Nanobody variants against a CHAP domain-containing protein from a Flavobacteriales bacterium

Target sequence: MAWSATDAVKHAEDNAFATSQKKCAGYVKKALVAGGLAAIDCVHARSCGGGLEAQGFTMVMDQNTDTGTYEKGDVVVIESFADPDGEGKLKGSASGHMAIWNGSIWISDFKQSKDVYPGAGYRMAKPAYKVYRNSGK

Starting nanobody, numbered sequentially rather than by an antibody scheme: QVQLAETGGGLVQPGGARTLSCAASESTLTLIYMGWYRQAPGKPRELVAEITADGDLYYGDSLKGRFTISRDNAANTVNLQMNNLAPEDTALYYCNAGYSLGGRSVEYWGQGTQVTVSS

Backbone model:
């Protein structure tokens, strides 16, 4: 089936929660399937880059080259990171994070209100990430 | 730099059990996760099991509850208990670990240990 960023984003928008459910990769993977792609086989968000590439995505930006300008259907994959504050007030993530760009915001299992980083721990640690794009429409 | 040393591979009869061990060399880096992947001939590498620094457990979908991961903090070791082994479990099993270095994650892999299940 041909890729539809519009269908993928619609699915993500319809299924996002108000707050994180710690299920970001599963929600984005379901959105990609709704966009016409085969399911990708990865458990952790941090590990999904190869599956995205197998489905026609290519890396277009990373944390060093990110311009803040994205296309609908872009997918970000954020690496794992350890608790950044040493006191445990801000938790790290072994799984990393994954989200899809709807044209205005990043959407995972919830709608992100600030930037590519979904929470304070991410914004403090600033783990590496890659933005993937599928230009096959 | 972290080195990961796997032990416990070998030939196993169907229905048998085996424990794989992975010892990580000592390091000043902060551990994020440790676990096991496997790769059978002609197939992509897949997650078998992982335990995080916080003790959370993750298993690959294909295991059907037959495998258990545990961590021995005193020995800086993770163990994979494999039960009721079948020919589809034949693969090269790799230890994998992620550590934090200066806010970045760094990933390490062992050389792998072969598990072969035959009748």
């Amino acid at each position: 089936m041909a890729w539809s960023a519009t269908d993928a984003v619609k699915h993500a928008e319809d299924n996002a929660f108000a707050t994180s459910q710690k299920k970001c990769a599963g929600y984005v993977k379901k959105a990609l399937v709704a966009g016409g792609l085969a399911a990708i086989d990865c458990v952790h968000a941090r590990s999904c880059g190869g599956g995205l590439e197998a489905q026609g995505f290519t890396m277009v930006m990373d944390q060093n080259t990110d311009t803040g300008t994205y296309e609908k259907g872009d997918v970000v994959v954020i690496e794992s990171f350890a608790d950044p504050d040493g006191e445990g007030k801000l938790k790290g993530s072994a799984s990393g994070h994954m989200a899809i760009w709807n044209g205005s915001i990043w959407i995972s299992d919830f709608k992100q209100s600030k930037d590519v980083y979904p929470g304070a721990g991410y914004r403090m640690a600033k783990p590496a990430y890659k933005v993937y794009r599928n230009s096959g429409k | 730099q972290v080195q990961l040393a796997e032990t416990g591979g070998g030939l196993v009869q169907p229905g048998g059990a085996r424990t794989l061990s992975c010892a990580a060399s000592e390091s000043t880096l902060t551990l994020i996760y440790m676990g096991w992947y496997r790769q059978a001939p002609g197939k992509p590498r897949e997650l078998v099991a992982e335990i995080t620094a916080d003790g959370d457990l993750y298993y690959g979908d294909s295991l059907k509850g037959r495998f258990t991961i545990s961590r021995d903090n005193a020995a800086n070791t993770v163990n994979l208990q494999m039960n009721n082994l079948a020919p589809e479990d034949t693969a090269l099993y790799y230890c994998n670990a992620g550590y934090s270095l200066g806010g970045r994650s760094v990933e390490y892999w062992g050389q792998g240990t072969q598990v072969t299940v035959s009748s």

All structures and binding outcomes described here are computational predictions, and none was measured.

1. Y33F removed the hydroxyl from the binder's Tyr33, a CDR1 residue that hydrogen-bonded to target Arg46 and lay against Arg46 and Ala94. The variant ranked lower than the starting design, which remained the reference. The ring still touched both residues, and binder Glu107 gained a salt bridge to Arg46, apparently too little here to offset the lost hydrogen bond.

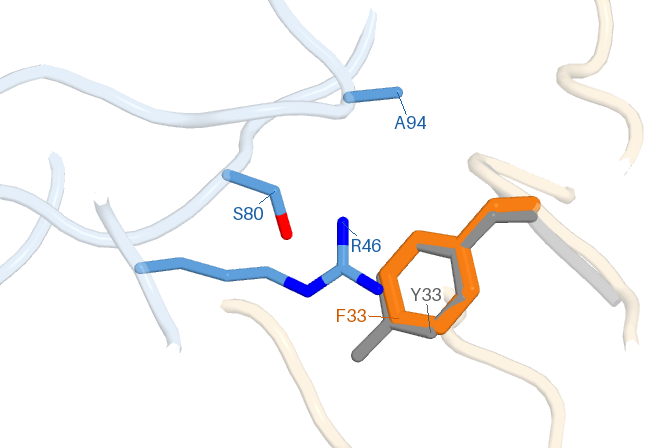
Y33F, with the old side chain in gray, the new one in orange, and target Arg46, Ser80 and Ala94 in blue. The close-ups each come from a single predicted structure, whose polar contacts are dashed; a bond that most other predictions lack is treated as absent in the text.

2. G103R placed a long side chain in CDR3, where Gly103 only grazed target Ala125 and Pro127. Predicted binding improved, and the variant became the reference. Arg103 rested against target Gln63 and Lys126, hydrogen-bonded to Tyr117 and the Lys126 backbone, and made a main-chain hydrogen bond with Ala128. Binder Arg104 also gained a salt bridge, and Ser105 a backbone hydrogen bond, to target Glu79, suggesting that the arginine anchored this whole stretch of loop.

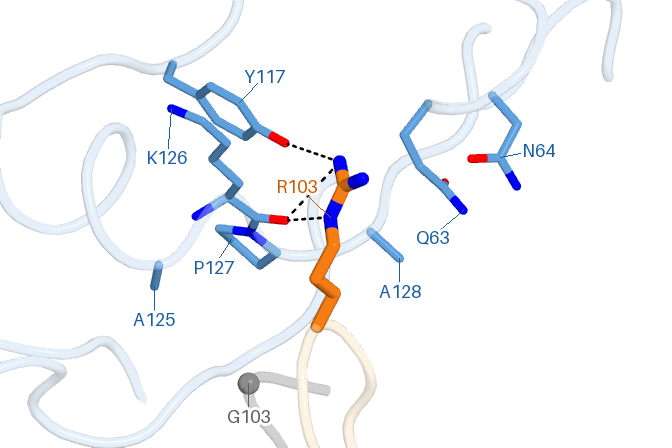
G103R among target Gln63, Tyr117, Lys126 and Ala128.

3. Y58N shortened Tyr58 in CDR2, which leaned on target His44 and hydrogen-bonded to Ser95. Predicted binding was essentially unchanged, and the reference kept its tyrosine. Asn58 scarcely reached His44, while binder Arg104 picked up contact with target Ala128. Either the tyrosine contributed little or that gain balanced its loss.

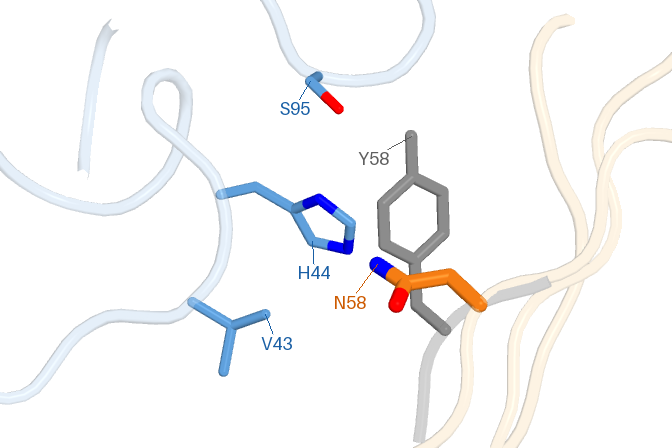
Y58N beside target Val43, His44 and Ser95.

4. I32V, R104L and S105T were made together. Binder Ile32 nestled against target Ser80, Phe81, Ala82 and Ala94, while Arg104 held target Glu79 by a salt bridge and Ser105 held it by hydrogen bonds. The calculation strongly disfavored the variant, and no reliable binding arrangement emerged. Looser packing, a lost charge pair or crowding by the threonine methyl could each have been responsible.

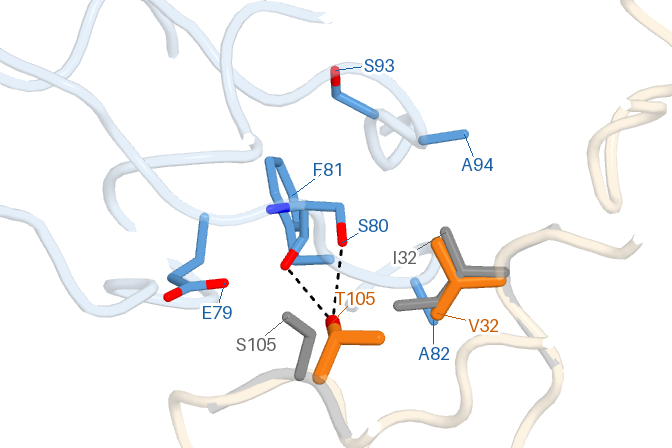
I32V and S105T near target Glu79, Ser80, Phe81, Ala82 and Ala94.

5. Y33Q put a flexible amide in place of the binder ring that contacted target Arg46 and Ala94 and hydrogen-bonded to the arginine. Predicted binding was greatly reduced, so Tyr33 stayed. The nanobody could no longer be placed with confidence. Glutamine can form hydrogen bonds, but it probably lacked the broad, flat surface needed against Arg46.

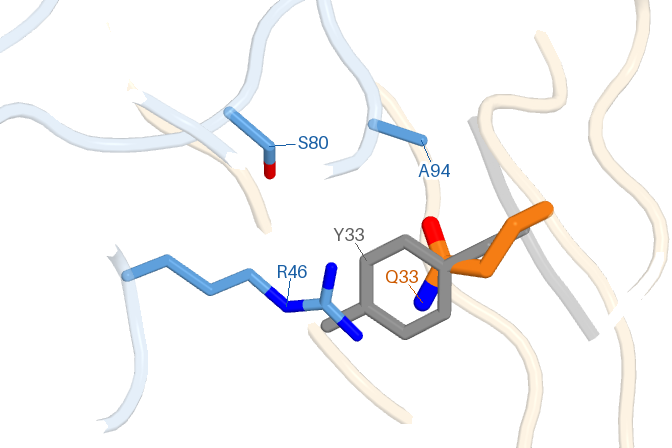
Y33Q next to target Arg46, Ser80 and Ala94.

6. L31I, Y33F and R104H were combined. In the reference, Leu31 brushed target Ala82, Tyr33 engaged target Arg46 and Ala94, and Arg104 paired with target Glu79. The variant ranked higher, and all three replacements were carried forward. His104 hydrogen-bonded to Glu79 and lay against it and target Ala128, Phe33 kept the ring contacts without the hydrogen bond, and Ile31 remained peripheral. Binder Ser105 gained a hydrogen bond to target Ser80, and Glu107 a salt bridge to Arg46. Since Y33F alone had ranked lower, the benefit probably came from the other replacements or from the altered context, which now included Arg103.

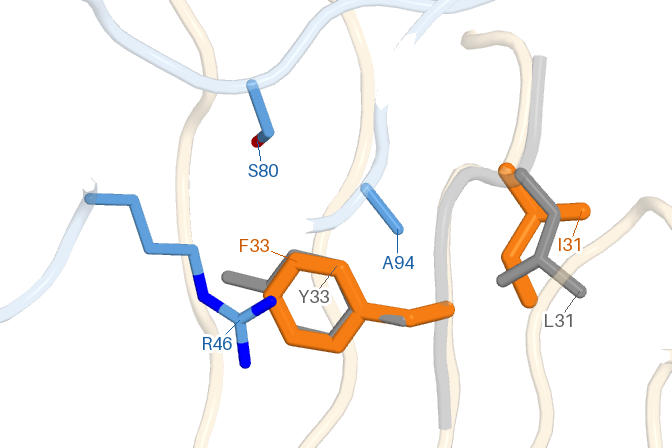
Y33F and L31I with target Arg46, Ser80 and Ala94.

7. F33L exchanged the binder's aromatic ring, seated on target Arg46 and Ala94, for a branched aliphatic group. The variant ranked far below the new reference and yielded no dependable model of the complex. Hydrophobicity alone seemed insufficient, perhaps because leucine cannot lie flat along an arginine as a ring can.

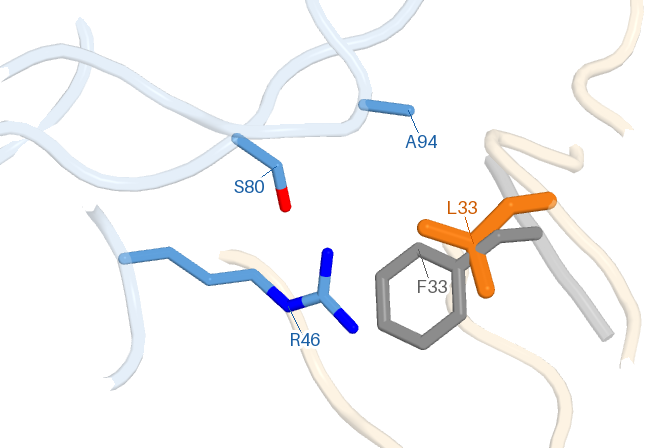
F33L beside target Arg46, Ser80 and Ala94.

8. S105N enlarged binder Ser105, which hydrogen-bonded to target Glu79 and Ser80 and also held Glu79 through a backbone bond. Predicted binding was sharply reduced, and serine was retained. Asn105 kept the backbone bond and the bond to Ser80 but lost the side-chain bond to Glu79. Binder Phe33 also left target Ala94, and Glu107 lost its salt bridge to target Arg46, suggesting that the added bulk shifted the surrounding interface.

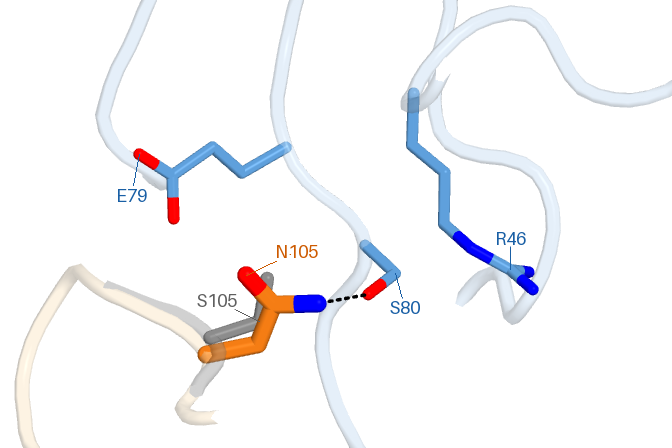
S105N near target Arg46, Glu79 and Ser80.

9. F33E introduced a negative charge where binder Phe33 covered target Arg46 and Ala94. It was heavily disfavored by the calculation, with no trustworthy placement on the target. Although glutamate could in principle pair with Arg46, binder Glu50 and Glu107 already did so. Another acid probably added repulsion while giving up the ring's packing.

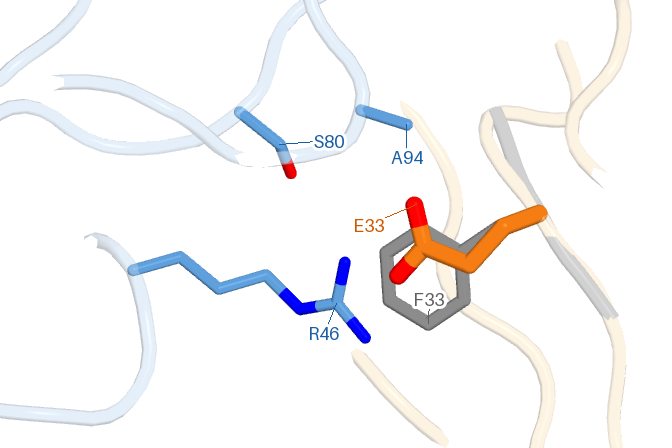
F33E laid onto the reference's pose, with target Arg46, Ser80 and Ala94.

10. D54W replaced Asp54 in CDR2, which formed a salt bridge with target Lys91 but also sat close to the negatively charged target Asp83. The calculation favored this variant, making it the reference. Trp54 spread over target Ala82, Asp83, Gly92, Ser93 and Ala94 and hydrogen-bonded to Asp83, while binder Ser105 settled against target Ser80. Broad packing and relief of repulsion apparently outweighed the lost salt bridge.

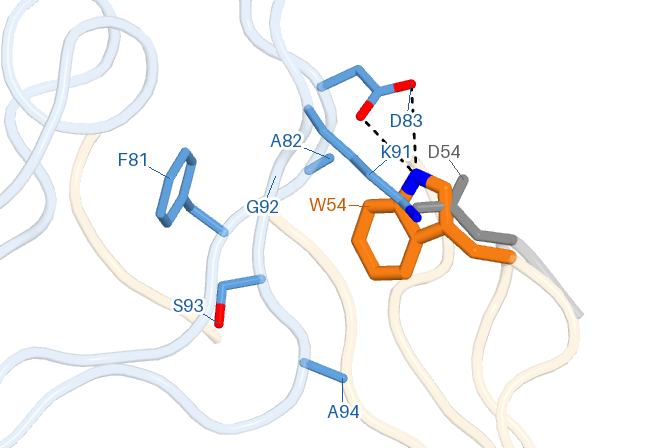
D54W among target Ala82, Asp83, Lys91, Gly92, Ser93 and Ala94.

11. W54D, R103P and H104K altered CDR2 and CDR3 at once. Trp54 covered the target loops around Asp83 and Gly92, Arg103 engaged target Gln63, Tyr117, Lys126 and Ala128, and His104 contacted target Glu79 and Ala128. The variant ranked far lower and was dropped. Asp54 again faced Asp83, Pro103 kept only the main-chain bond to Ala128, Lys104 made little contact, and binder Ser105 let go of target Ser80. The losses probably added up, though their shares could not be separated.

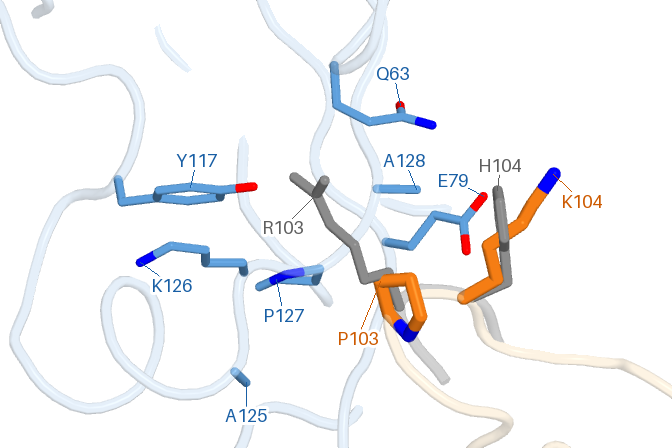
R103P and H104K with target Gln63, Glu79, Tyr117, Lys126 and Ala128.

12. S105I substituted a branched hydrophobic side chain for the binder serine that hydrogen-bonded to target Glu79 and Ser80. Predicted binding was much reduced, and the bound arrangement became uncertain. Isoleucine has no hydroxyl and was probably too bulky for this polar site, consistent with the asparagine result.

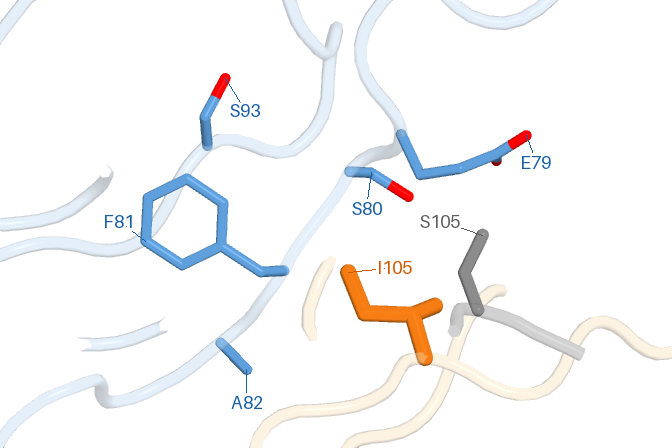
S105I beside target Glu79, Ser80 and Phe81.

13. E50L, S100P and R103H came together. Binder Glu50 hydrogen-bonded to target His44 and formed a salt bridge with Arg46, Ser100 skimmed target Ala82, and Arg103 occupied the target patch around Tyr117 and Lys126. The variant was strongly disfavored, and no credible complex was predicted. Removing the acid, constraining CDR3 with proline and shortening residue 103 were all plausible causes, but none was tested alone.

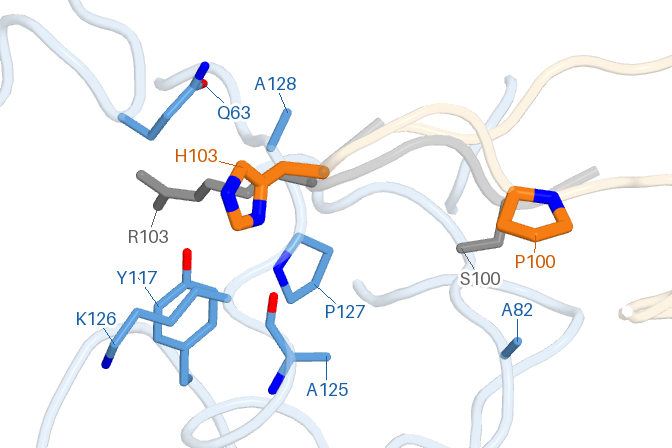
R103H and S100P near target Gln63, Ala82, Tyr117 and Lys126.

14. R103W put an indole in place of the binder arginine that lay along target Gln63 and Lys126 and hydrogen-bonded to Tyr117 and the backbones of Lys126 and Ala128. The variant ranked lower, so arginine stayed. Only the main-chain bond to Ala128 survived. The site seemed to reward arginine's reach and hydrogen-bond donors more than sheer size.

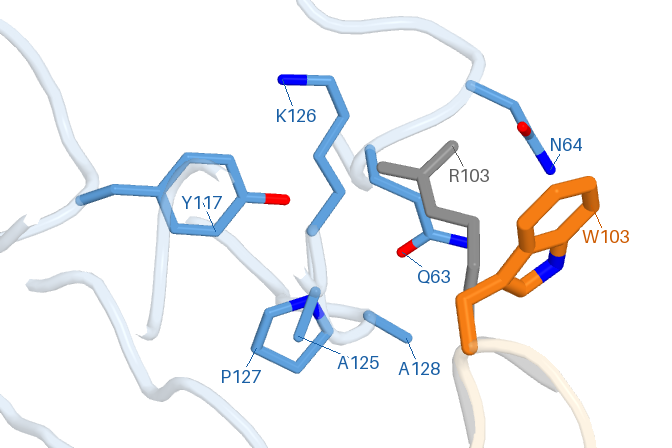
R103W among target Gln63, Tyr117, Lys126 and Ala128.

15. I32Q made a polar residue of binder Ile32, which fitted against target Ser80, Phe81, Ala82 and Ala94. Predicted binding fell far below that of the reference, and the nanobody had no well-defined position. Burying an amide against this largely nonpolar patch would likely cost hydration with little in return.

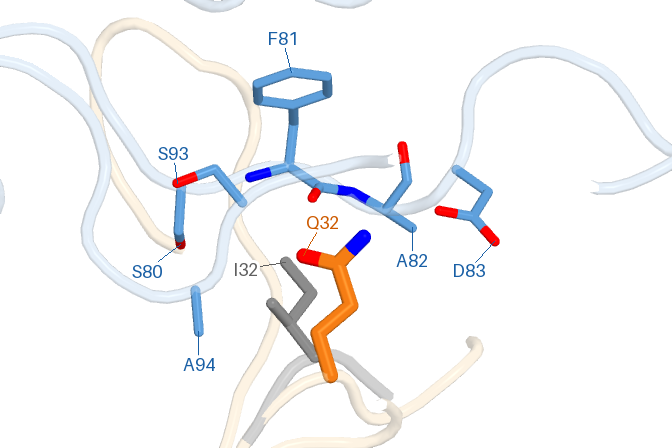
I32Q laid onto the reference's pose, with target Ser80, Phe81, Ala82 and Ala94.

16. W54E placed an acid where binder Trp54 covered target Ala82, Asp83 and Gly92 through Ala94 and hydrogen-bonded to Asp83. The calculation disfavored it, and tryptophan was kept. Glu54 lost those contacts and brought its charge near Asp83, while binder Ser105 eased away from target Ser80. The repulsion inferred for aspartate had probably returned.

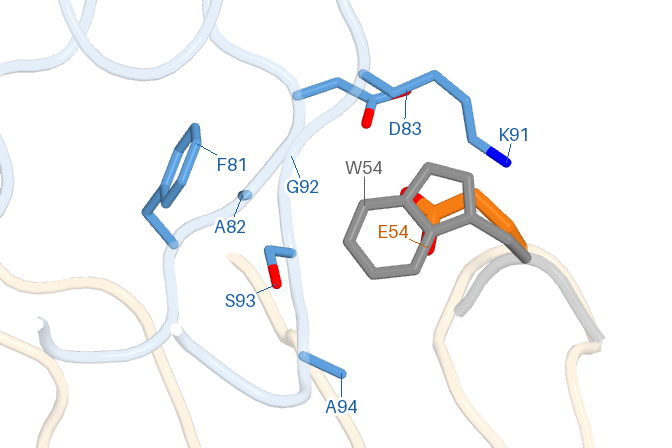
W54E near target Ala82, Asp83, Lys91 and Gly92.

17. R103H, H104Q and S105R changed consecutive CDR3 residues. Arg103 held the target patch around Tyr117 and Lys126, His104 touched target Glu79 and Ala128, and Ser105 bonded to target Glu79 and Ser80. The variant ranked much lower than the reference. His103 contacted the target from Ala125 to Ala128 but lost Gln63 and Tyr117, and Gln104 made only glancing contact. Arg105 formed a salt bridge with Glu79 yet approached the like-charged target Arg46. Binder Glu107 lost Arg46, and Phe33 lost target Ala94. The same losses had followed S105N, which suggested crowding at position 105 without isolating it.

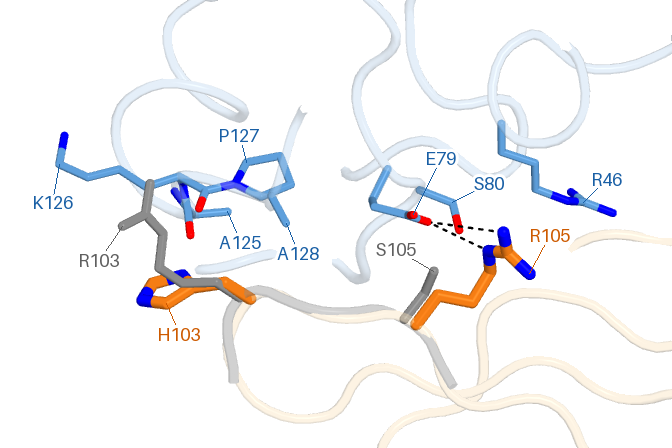
R103H and S105R with target Arg46, Glu79, Ser80 and Ala125 through Ala128.

18. W54Y exchanged one aromatic residue for another where binder Trp54 spanned target Ala82, Asp83, Gly92, Ser93 and Ala94. Predicted binding was reduced, and the reference stood. Tyr54 still touched Ala82, Asp83 and Gly92 and hydrogen-bonded to the Asp83 backbone, and binder Tyr58 gained a bond to target Ser95. The smaller ring missed Ser93 and Ala94, however, which probably explained tryptophan's advantage.

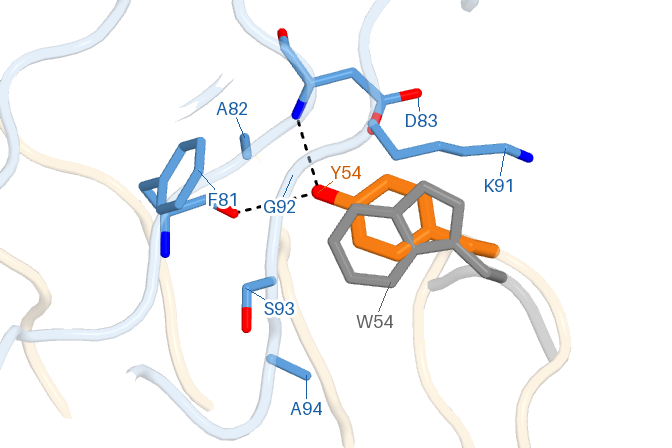
W54Y among target Ala82, Asp83, Gly92, Ser93 and Ala94.

The best design overall was variant 10, carrying L31I, Y33F, D54W, G103R and R104H. It ranked far higher than the starting nanobody, and its interface was predicted with confidence.

Final sequence: QVQLAETGGGLVQPGGARTLSCAASESTLTIIFMGWYRQAPGKPRELVAEITAWGDLYYGDSLKGRFTISRDNAANTVNLQMNNLAPEDTALYYCNAGYSLGRHSVEYWGQGTQVTVSS

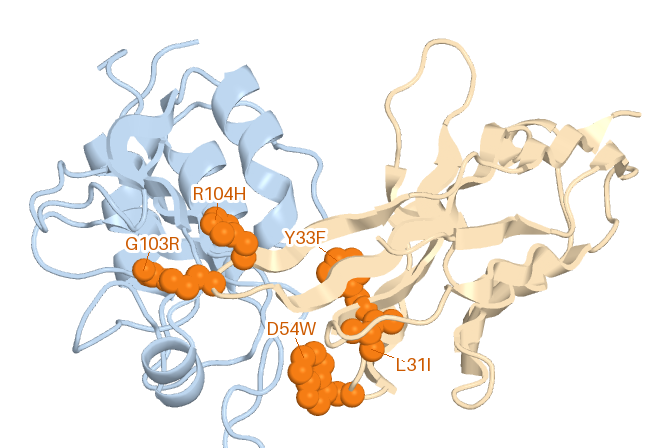
The final complex, with the target in pale blue, the binder in pale orange and the side chains that differ from the start as orange spheres.

Against this target, the predictions favored a binder that engaged with all three CDRs. In CDR1, they favored hydrophobic Ile32 against target Ser80 through Ala82 and Ala94, and an aromatic ring at position 33 against target Arg46. In CDR2, tryptophan was the best residue tried at position 54, covering the target loops around Asp83 and Gly92. Binder Glu50 paired with target His44 and Arg46, though it was never replaced alone, whereas Tyr58 tolerated asparagine. In CDR3, the calculation favored Arg103 reaching target Tyr117 and the Lys126 backbone, and a small, hydrogen-bonding Ser105 beside target Glu79 and Ser80. Binder His104 and Glu107 added polar contacts with target Glu79 and Arg46, respectively, although their separate contributions were not established.

The predictions argued against nonaromatic residues at binder position 33, a polar amide at 32, an acid at 54 facing target Asp83, trading the arginine at 103 for a ring, and side chains larger than serine at 105. Among single replacements, those at 32 and 105 and those that removed the ring at 33 reduced predicted binding most.